# Replacements in a minibinder against a cyclic nucleotide-binding domain-containing protein

The target is a cyclic nucleotide-binding domain-containing protein from Gammaproteobacteria.

Target sequence: MTDTANLLLLSSLGGELTEEEAAVLGNIMTPRELADGDYLIVQGTSDDSLHVLLEGKLEVVKSTGGGDVAGLAVLREGDLAGELSFIDSHEHTVGLRALCRCRILSLKREDFENVIDEHPQIVYKVMRAIARSTHRIVHRMNSEFIELNNYIFKQHGRY

Starting binder: GRREEAERAIRKAESLEKFLERLYPRIYKKYKDTDKAPELKEFFEETLAFLRRIKEEAKRLKRRQ

Here is the predicted structure of the unmutated complex.
């Protein structure tokens, strides 16, 4: 099993993949390296690609008008990016800027679709991995809201 | 903020649903007479159900903002 396949199994993309499936997927992905300050994703563009951050940190940035950009969040090792462009060619609504040297694996939608007929389970498992990544964000925000409500109710209910 | 993230999650779930609905007839056509057919149908149905749940959770979160 290749180093690429091992890194995929550990990423958000690989949660349901077998070792063989990760090897197939890894063989159709392209490694990239970014220097500090390089952009993986430029706001307003579309690259039809899903990106996996293997090493390093990426800052989510958005133009604020007047030439300034604002940092909104930081992606960590194992995180995914570019899901909407990958699925539907949507323009990126944010940019991704490297905060250090980064290692990236990139998957073009065309290359992914070429394996559908031979490996339909890989396709579904990747789609579920994207869905799980999305759900984790929603679930975290919803849990924070529920925890606040539970705290308020417990204070009132214990009086 | 949280409203923007909830809206992004809804868009992702909707895009994934459309993608899976486009793919399933192609996969079904190829695998319908094989012993993989039940498993592939289950994957499709479970994934769609999960995406609907994500959208419902995100819509509730958006309304609370």
């Amino acid at each position: 099993m290749t180093d690429t396949a091992n890194l995929l199994l550990l990423s958000s993309l690989g949660g349901e993949l077998t070792e063989e499936e990760a090897a197939v997927l890894g063989n159709i992905m392209t490694p990239r390296e970014l220097a500090d300050g390089d952009y993986l994703i430029v706001q307003g563009t579309s690259d039809d690609s899903l990106h996996v951050l293997l090493e390093g940190k990426l800052e989510v940035v958005k133009s604020t008008g007047g030439g300034d950009v604002a940092g909104l969040a930081v992606l960590r090792e194992g995180d995914l990016a570019g899901e909407l462009s990958f699925i539907d060619s949507h323009e990126h609504t944010v940019g991704l800027r490297a905060l250090c040297r980064c290692r990236i694996l990139s998957l073009k939608r065309e290359d992914f679709e070429n394996v559908i007929d031979e490996h339909p389970q890989i396709v579904y498992k990747v789609m579920r991995a994207i869905a799980r990544s999305t759900h984790r964000i929603v679930h975290r925000m919803n849990s924070e809201f529920i925890e606040l409500n539970n705290y308020i109710f417990k204070q009132h209910g214990r009086y | 903020g949280r409203r923007e993230e909830a809206e992004r999650a809804i868009r992702k779930a909707e895009s994934l649903e459309k993608f899976l609905e486009r793919l399933y007839p192609r996969i079904y056509k190829k695998y319908k007479d094989t012993d993989k057919a039940p498993e592939l149908k289950e994957f499709f149905e479970e994934t769609l159900a999960f995406l609907r749940r994500i959208k419902e959770e995100a819509k509730r979160l958006k309304r609370r903002q």

All structures and binding outcomes here are computed, not measured.

Trial 1. What does Phe19Leu/Lys36Met/Ile54Lys do to the starting binder? Prediction: It ranks far worse. Phe19, in the first helix, originally meets target Phe112, Glu113 and Met127, while Ile54, in the second, meets target Ala131 and His135. Shrinking one hydrophobic side chain and charging the other may be costly, but the variant cannot be placed reliably, so its contacts are unknown.

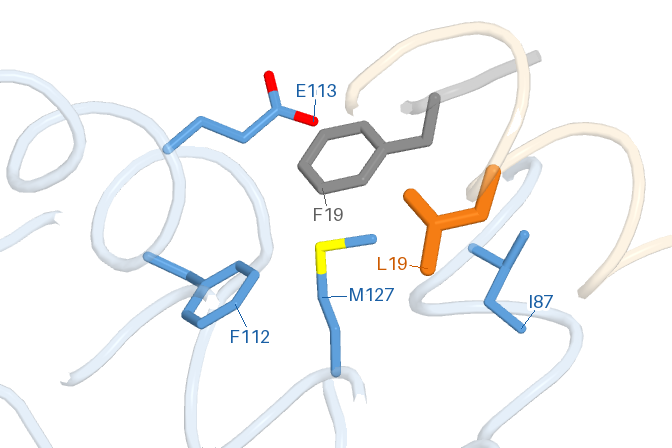
Phe19Leu near target Phe112, Glu113 and Met127, with the old side chain gray, the new one orange and target residues blue. Each close-up shows one of several predicted models, with close polar atoms joined by dashes; a bond that most other predictions lack is treated as absent in the text.

Trial 2. How does Ala9Leu/Phe19Asn/Leu40Met fare? Prediction: It underperforms badly in silico. Leu9 reaches target Ile137 and Val138, and Met40 keeps target Tyr124 but loses Pro120. Asn19 leaves the phenylalanine's partners for target Ile87 and a hydrogen bond to Asp88, probably a poor exchange for nonpolar burial.

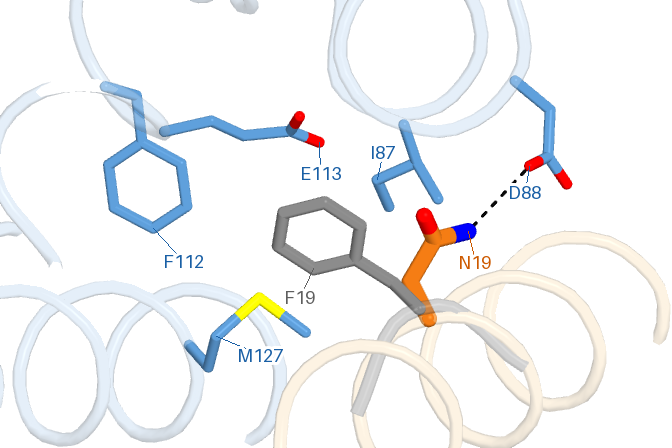
Phe19Asn with target Ile87, Asp88, Phe112 and Met127.

Trial 3. What about Arg3Lys/Phe19Met/Leu20Val, all in the first helix? Prediction: The design ranks better and becomes the running best. Met19 lies against target Ile87, Arg109 and Met127, Val20 keeps target Met127 but releases Tyr124, and position 3 stays off the interface. Flexible, nonpolar methionine may suit this patch, though its effect is not isolated.

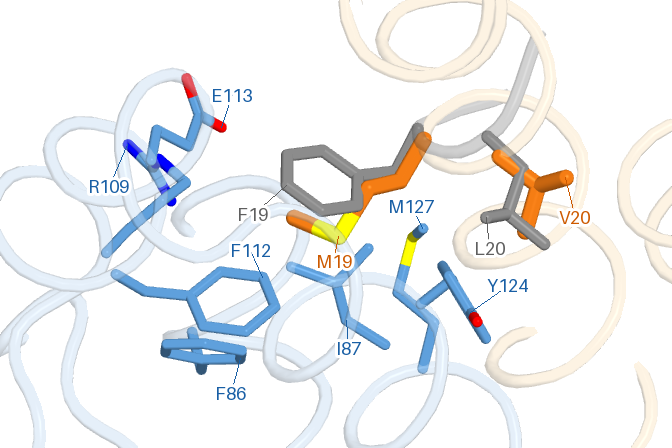
Phe19Met/Leu20Val with target Ile87, Arg109, Tyr124 and Met127.

Trial 4. Where does Gly1Lys/Arg11Gln/Glu57Ser lead? Prediction: Modelled binding is greatly reduced. The terminal Lys1 only grazes target Leu72, and Gln11 preserves contact with target Leu84. In the second helix, Ser57 loses the hydrogen bond to target His135, plausibly because it is too short.

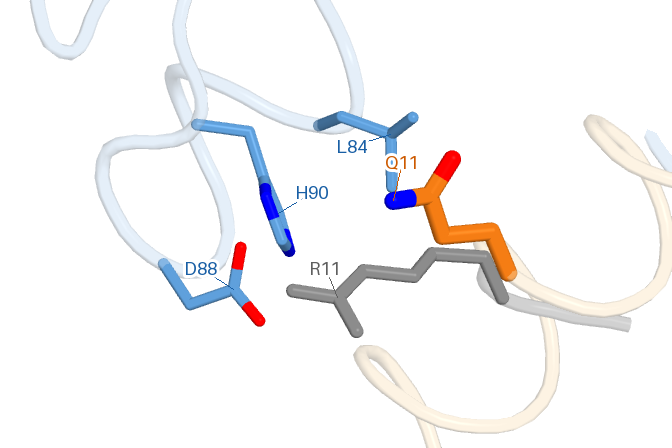
Arg11Gln with target Leu84, Asp88 and His90.

Trial 5. Does Lys12Leu/Ser15Ala in the first helix make a difference? Prediction: The pair is tolerated, ranking about level, and is not kept. A salt bridge to target Glu83 and a hydrogen bond to Asp88 disappear, but the nonpolar contacts persist. Binder Arg8 now pairs with target Glu83, which may compensate.

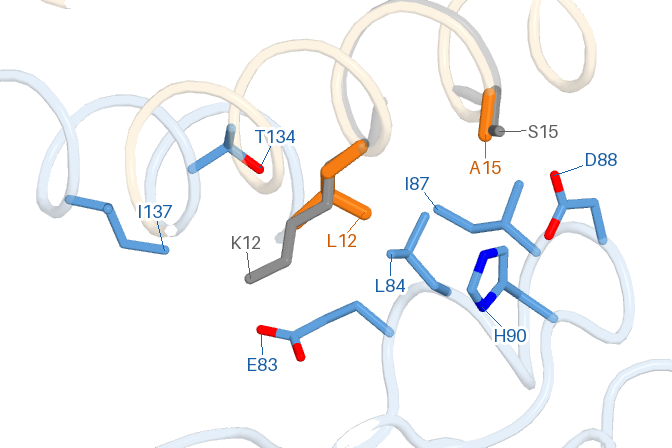
Lys12Leu/Ser15Ala with target Glu83, Leu84, Ile87 and Asp88.

Trial 6. How does the second helix take Phe43Tyr/Phe50Ala/Glu57Arg? Prediction: The combination is severely damaging. Tyr43 retains target Tyr124 and Arg128. Ala50, however, gives up the ring's contacts with target Ala131, Arg132 and His135, touching Ile152 instead, while Arg57 trades the bond to target His135 for contact with Val138 and Asn142. Either loss could matter.

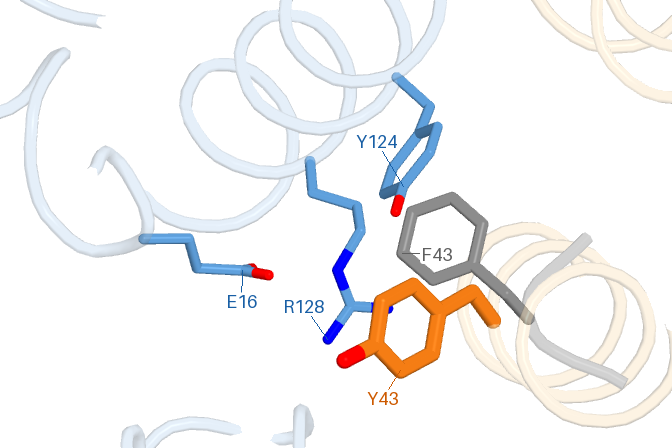
Phe43Tyr with target Tyr124 and Arg128.

Trial 7. What follows from Met19Gln/Phe43Glu? Prediction: The variant ranks far worse. Gln19 hydrogen-bonds to the backbone of target Ile87 but leaves Arg109 and Met127, and Glu43 forms a salt bridge with target Arg128. Polar groups must shed water to enter an interface, and these bonds may not repay that cost.

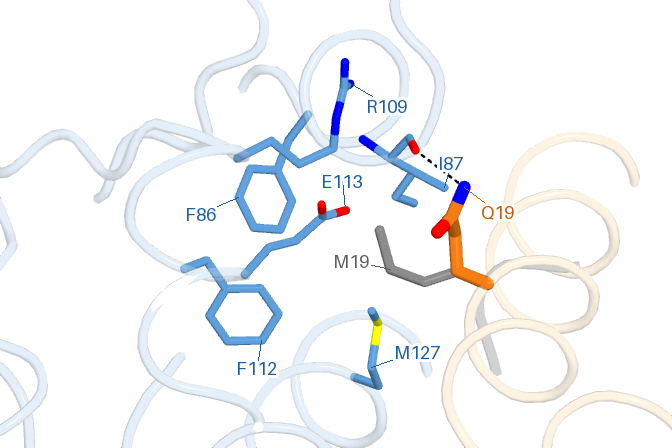
Met19Gln with target Ile87, Arg109 and Met127.

Trial 8. And Ala6Arg/Met19Glu/Lys30Ser, along the first helix? Prediction: Computed binding is sharply reduced. Arg6 reaches target Met141, while Ser30 largely lets go of target Asp117 and Pro120. Glu19 pairs with target Arg109 but loses Met127 and approaches the negative Glu113, so repulsion and lost burial may outweigh the salt bridge.

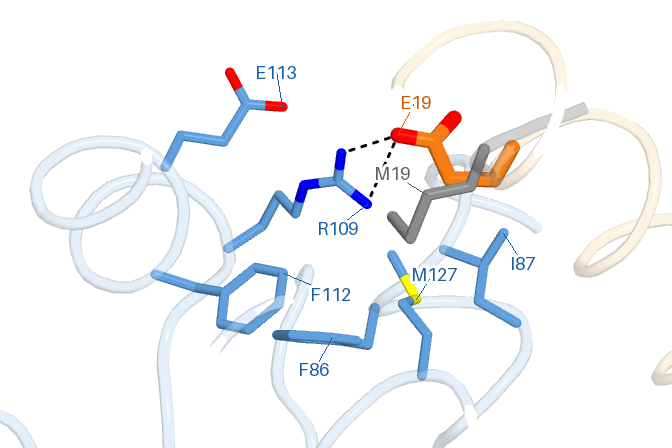
Met19Glu with target Arg109, Glu113 and Met127.

Trial 9. How does Arg2Lys/Leu40Tyr/Ala58Glu compare? Prediction: It underperforms by a wide margin in silico. Lys2, at the start of the first helix, loses the salt bridge to target Glu144 and most contact with Met141. In the second helix, Tyr40 moves from target Tyr124 to Pro120, and Glu58 gains a hydrogen bond to target His135, apparently insufficient compensation.

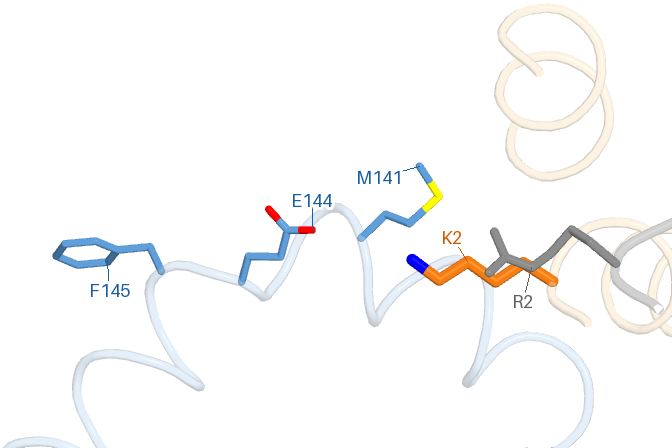
Arg2Lys with target Met141, Glu144 and Phe145.

Trial 10. What happens with Leu23Val/Glu57Asp/Arg64Trp? Prediction: The design ranks worse. Val23, in the first helix, keeps target Ile116 and Met127 but loses Glu113, and Trp64, near the binder's end, rests on target Phe145. Asp57 preserves the charge yet misses the bond to target His135, suggesting that reach matters there.

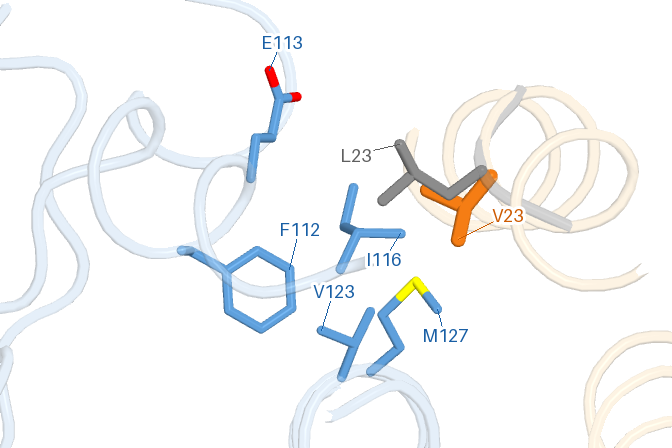
Leu23Val with target Glu113, Ile116 and Met127.

Trial 11. What should we expect of Ala9Leu/Leu40Tyr/Phe43Asn? Prediction: It outperforms the running best in silico and is carried forward. Leu9 extends from the first helix to target Ile137 and Val138, where alanine made little contact. Tyr40 spans target Pro120 and Tyr124, and Asn43 hydrogen-bonds to that same Tyr124. Leu9 and Tyr40 each appeared in a losing set, so their companions evidently matter.

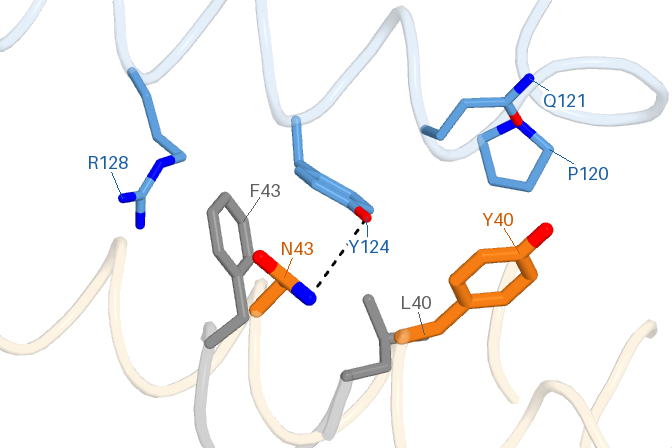
Leu40Tyr/Phe43Asn with target Pro120, Gln121, Tyr124 and Arg128.

Trial 12. How does the first helix respond to Glu5Phe/Leu9Phe? Prediction: The pair is highly damaging. Phe5 stays on target Met141, and Phe9 adds target Thr134 and Met141. Binder Arg2, though, loses its bonds to target Glu144 and the Met141 backbone. The bulky rings may displace this end of the helix.

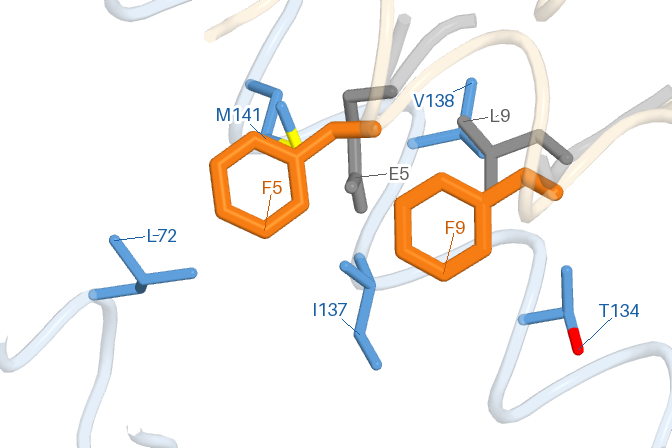
Glu5Phe/Leu9Phe with target Thr134, Ile137, Val138 and Met141.

Trial 13. What does Arg2Glu/Leu23Glu/Asn43Tyr bring? Prediction: Expected binding is much reduced. Glu2 forfeits arginine's bonds to target Met141 and Glu144, while Glu23 loses target Met127 and sits beside the like-charged Glu113. Both acids look ill suited, although Tyr43, which exchanges a hydrogen bond for contact across target Gln121, Tyr124 and Arg128, may contribute.

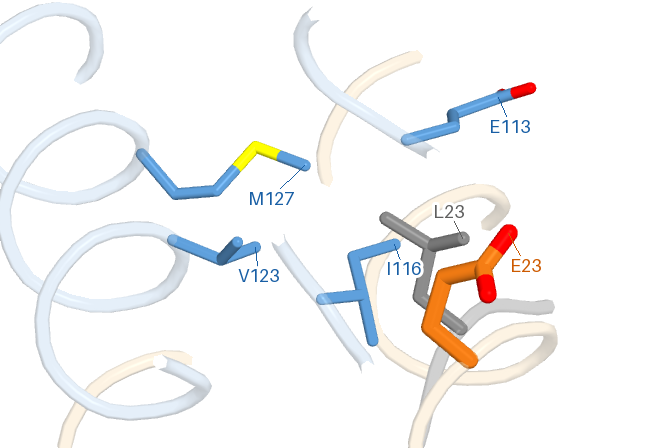
Leu23Glu with target Glu113, Ile116 and Met127.

Trial 14. What of Glu39Asp/Glu57Arg/Leu61Gly in the second helix? Prediction: It ranks far worse. Previously, Glu39 and Glu57 hydrogen-bond to target Tyr124 and His135, respectively, and Leu61 touches target Met141. Glycine removes a side chain and tends to destabilize helices, but no dependable model of the complex emerges to show the cause.

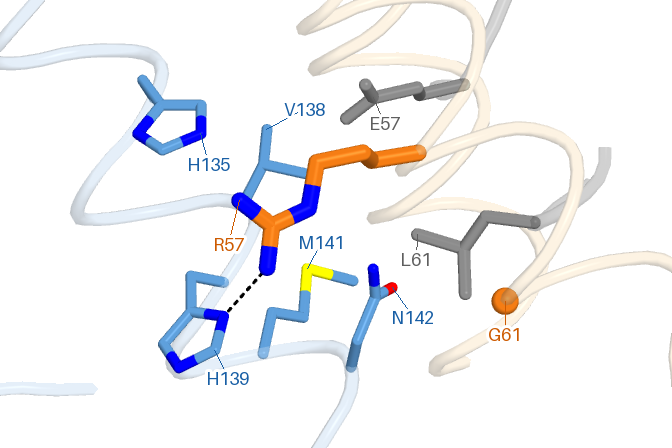
Glu57Arg/Leu61Gly with target His135, Val138 and Met141.

Trial 15. Where does Glu5Phe/Leu51Ile land? Prediction: It underperforms in silico. Phe5 adds target Ile137, while Ile51, in the second helix, draws away from target Ala131. As in the other Phe5 variant, binder Arg2 loses its salt bridge to target Glu144, hinting that the ring disturbs it.

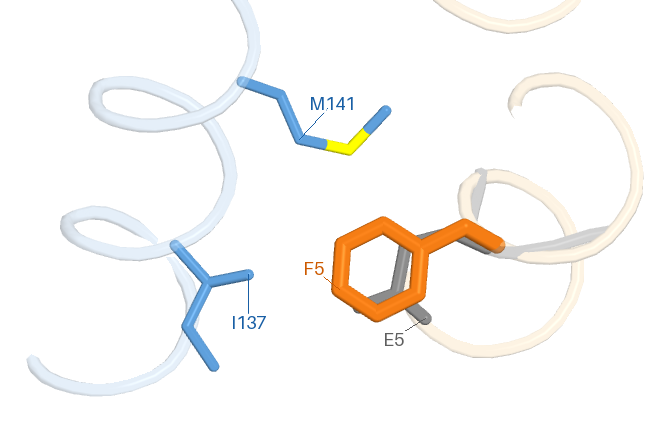
Glu5Phe with target Ile137 and Met141.

Trial 16. Does Arg8Phe/Glu39Leu change matters? Prediction: Modelled binding is reduced. Phe8, in the first helix, settles against target Leu84, and Leu39 exchanges a hydrogen bond with target Tyr124 for contact with Gln121. The lost bond might matter, but the contacts give no clear explanation.

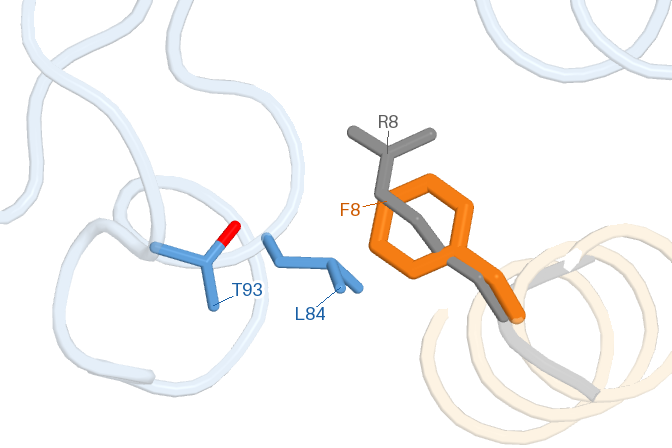
Arg8Phe with target Leu84 and Thr93.

Trial 17. How does Arg11Tyr/Glu57Gln perform? Prediction: Computed binding is essentially unchanged, and the running best stays. Tyr11, in the first helix, still touches target His90, adds Leu84 and shifts its hydrogen bond from His90 to Asp88. Gln57 keeps the bond to target His135, suggesting that length and hydrogen bonding count for more than charge.

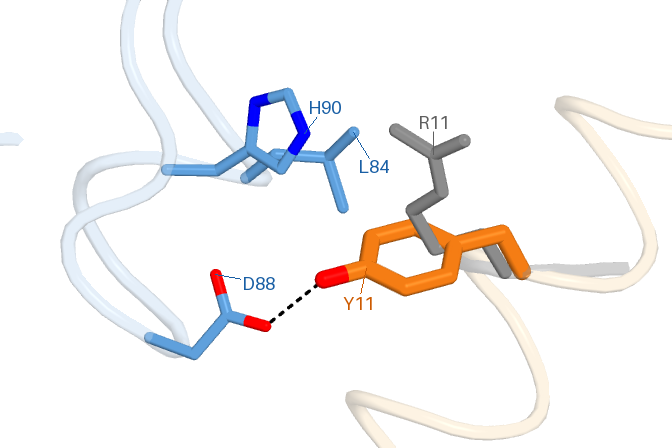
Arg11Tyr with target Leu84, Asp88 and His90.

Trial 18. What comes of Leu23Val/Thr47Leu? Prediction: Expected binding is improved, and both replacements are kept. Val23 again holds target Ile116 and Met127. Midway along the second helix, Leu47 covers target Tyr124, Met127 and Arg128, where threonine met only Arg128. That extra burial is a plausible cause, although binder Lys30 also gains a salt bridge to target Glu118 and neither replacement is tested alone.

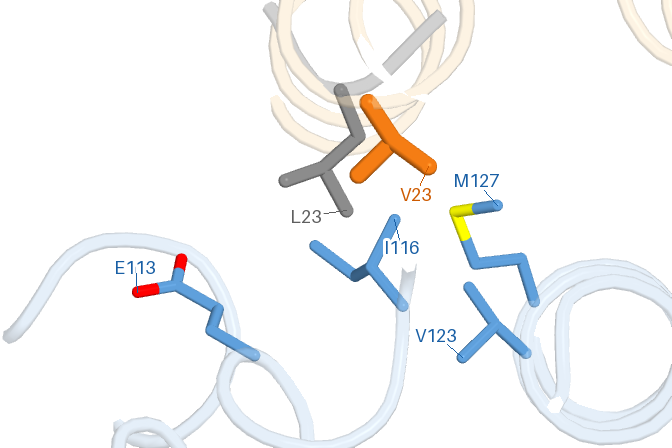
Leu23Val with target Glu113, Ile116, Val123 and Met127.

Trial 19. What is the effect of Arg11Tyr/Lys12Leu/Glu39Met? Prediction: The set is tolerated, ranking about the same, and is not adopted. Tyr11 again hydrogen-bonds to target Asp88, Leu12 keeps lysine's neighbours without the salt bridge to target Glu83, and Met39 leans on target Gln121. Gains and losses may cancel.

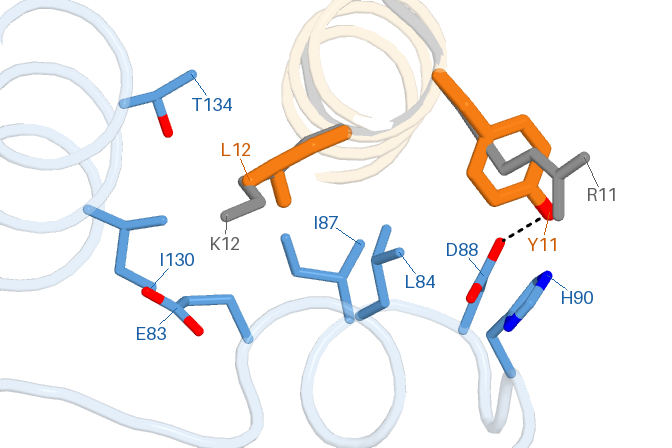
Arg11Tyr/Lys12Leu with target Glu83, Leu84, Asp88 and His90.

The overall best comes from trial 18 and ranks far better than the start. It carries Arg3Lys/Ala9Leu/Phe19Met/Leu20Val/Leu23Val/Leu40Tyr/Phe43Asn/Thr47Leu, and its interface is predicted with confidence.

Final binder: GRKEEAERLIRKAESLEKMVERVYPRIYKKYKDTDKAPEYKENFEELLAFLRRIKEEAKRLKRRQ

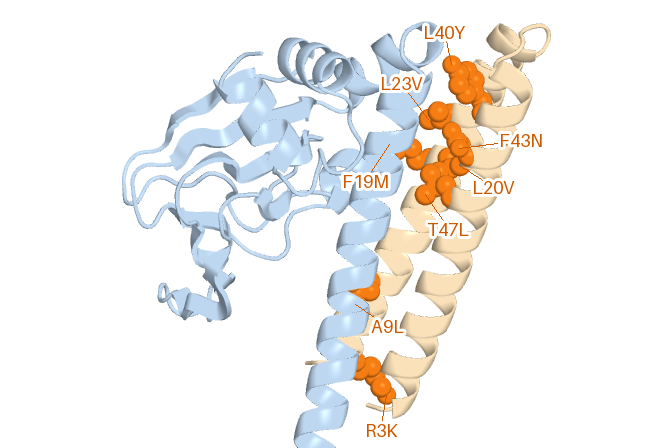
The final complex, with the target pale blue, the binder pale orange and side chains that differ from the start as orange spheres.

What, then, does this target want? The predictions favor a nonpolar core, with binder Leu16, Met19, Val20, Val23, Phe44 and Leu47 gathered around target Met127. Binder Leu9 extends it to target Ile137 and Val138, and binder Phe50 and Ile54 to target Ala131 and His135. Binder Tyr40 and Asn43 cover target Pro120, Gln121 and Tyr124. At the rim, the predictions favor arginine at binder position 2 for target Glu144, and glutamate or glutamine at 57 for target His135, while binder positions 11, 12 and 15 allow some variation.

They disfavor polar or acidic residues at binder position 19, an acid at 23 beside target Glu113, phenylalanine at 5, and stripping the side chains at 50 or 61. Every trial combines replacements, so these preferences for individual positions remain inferences.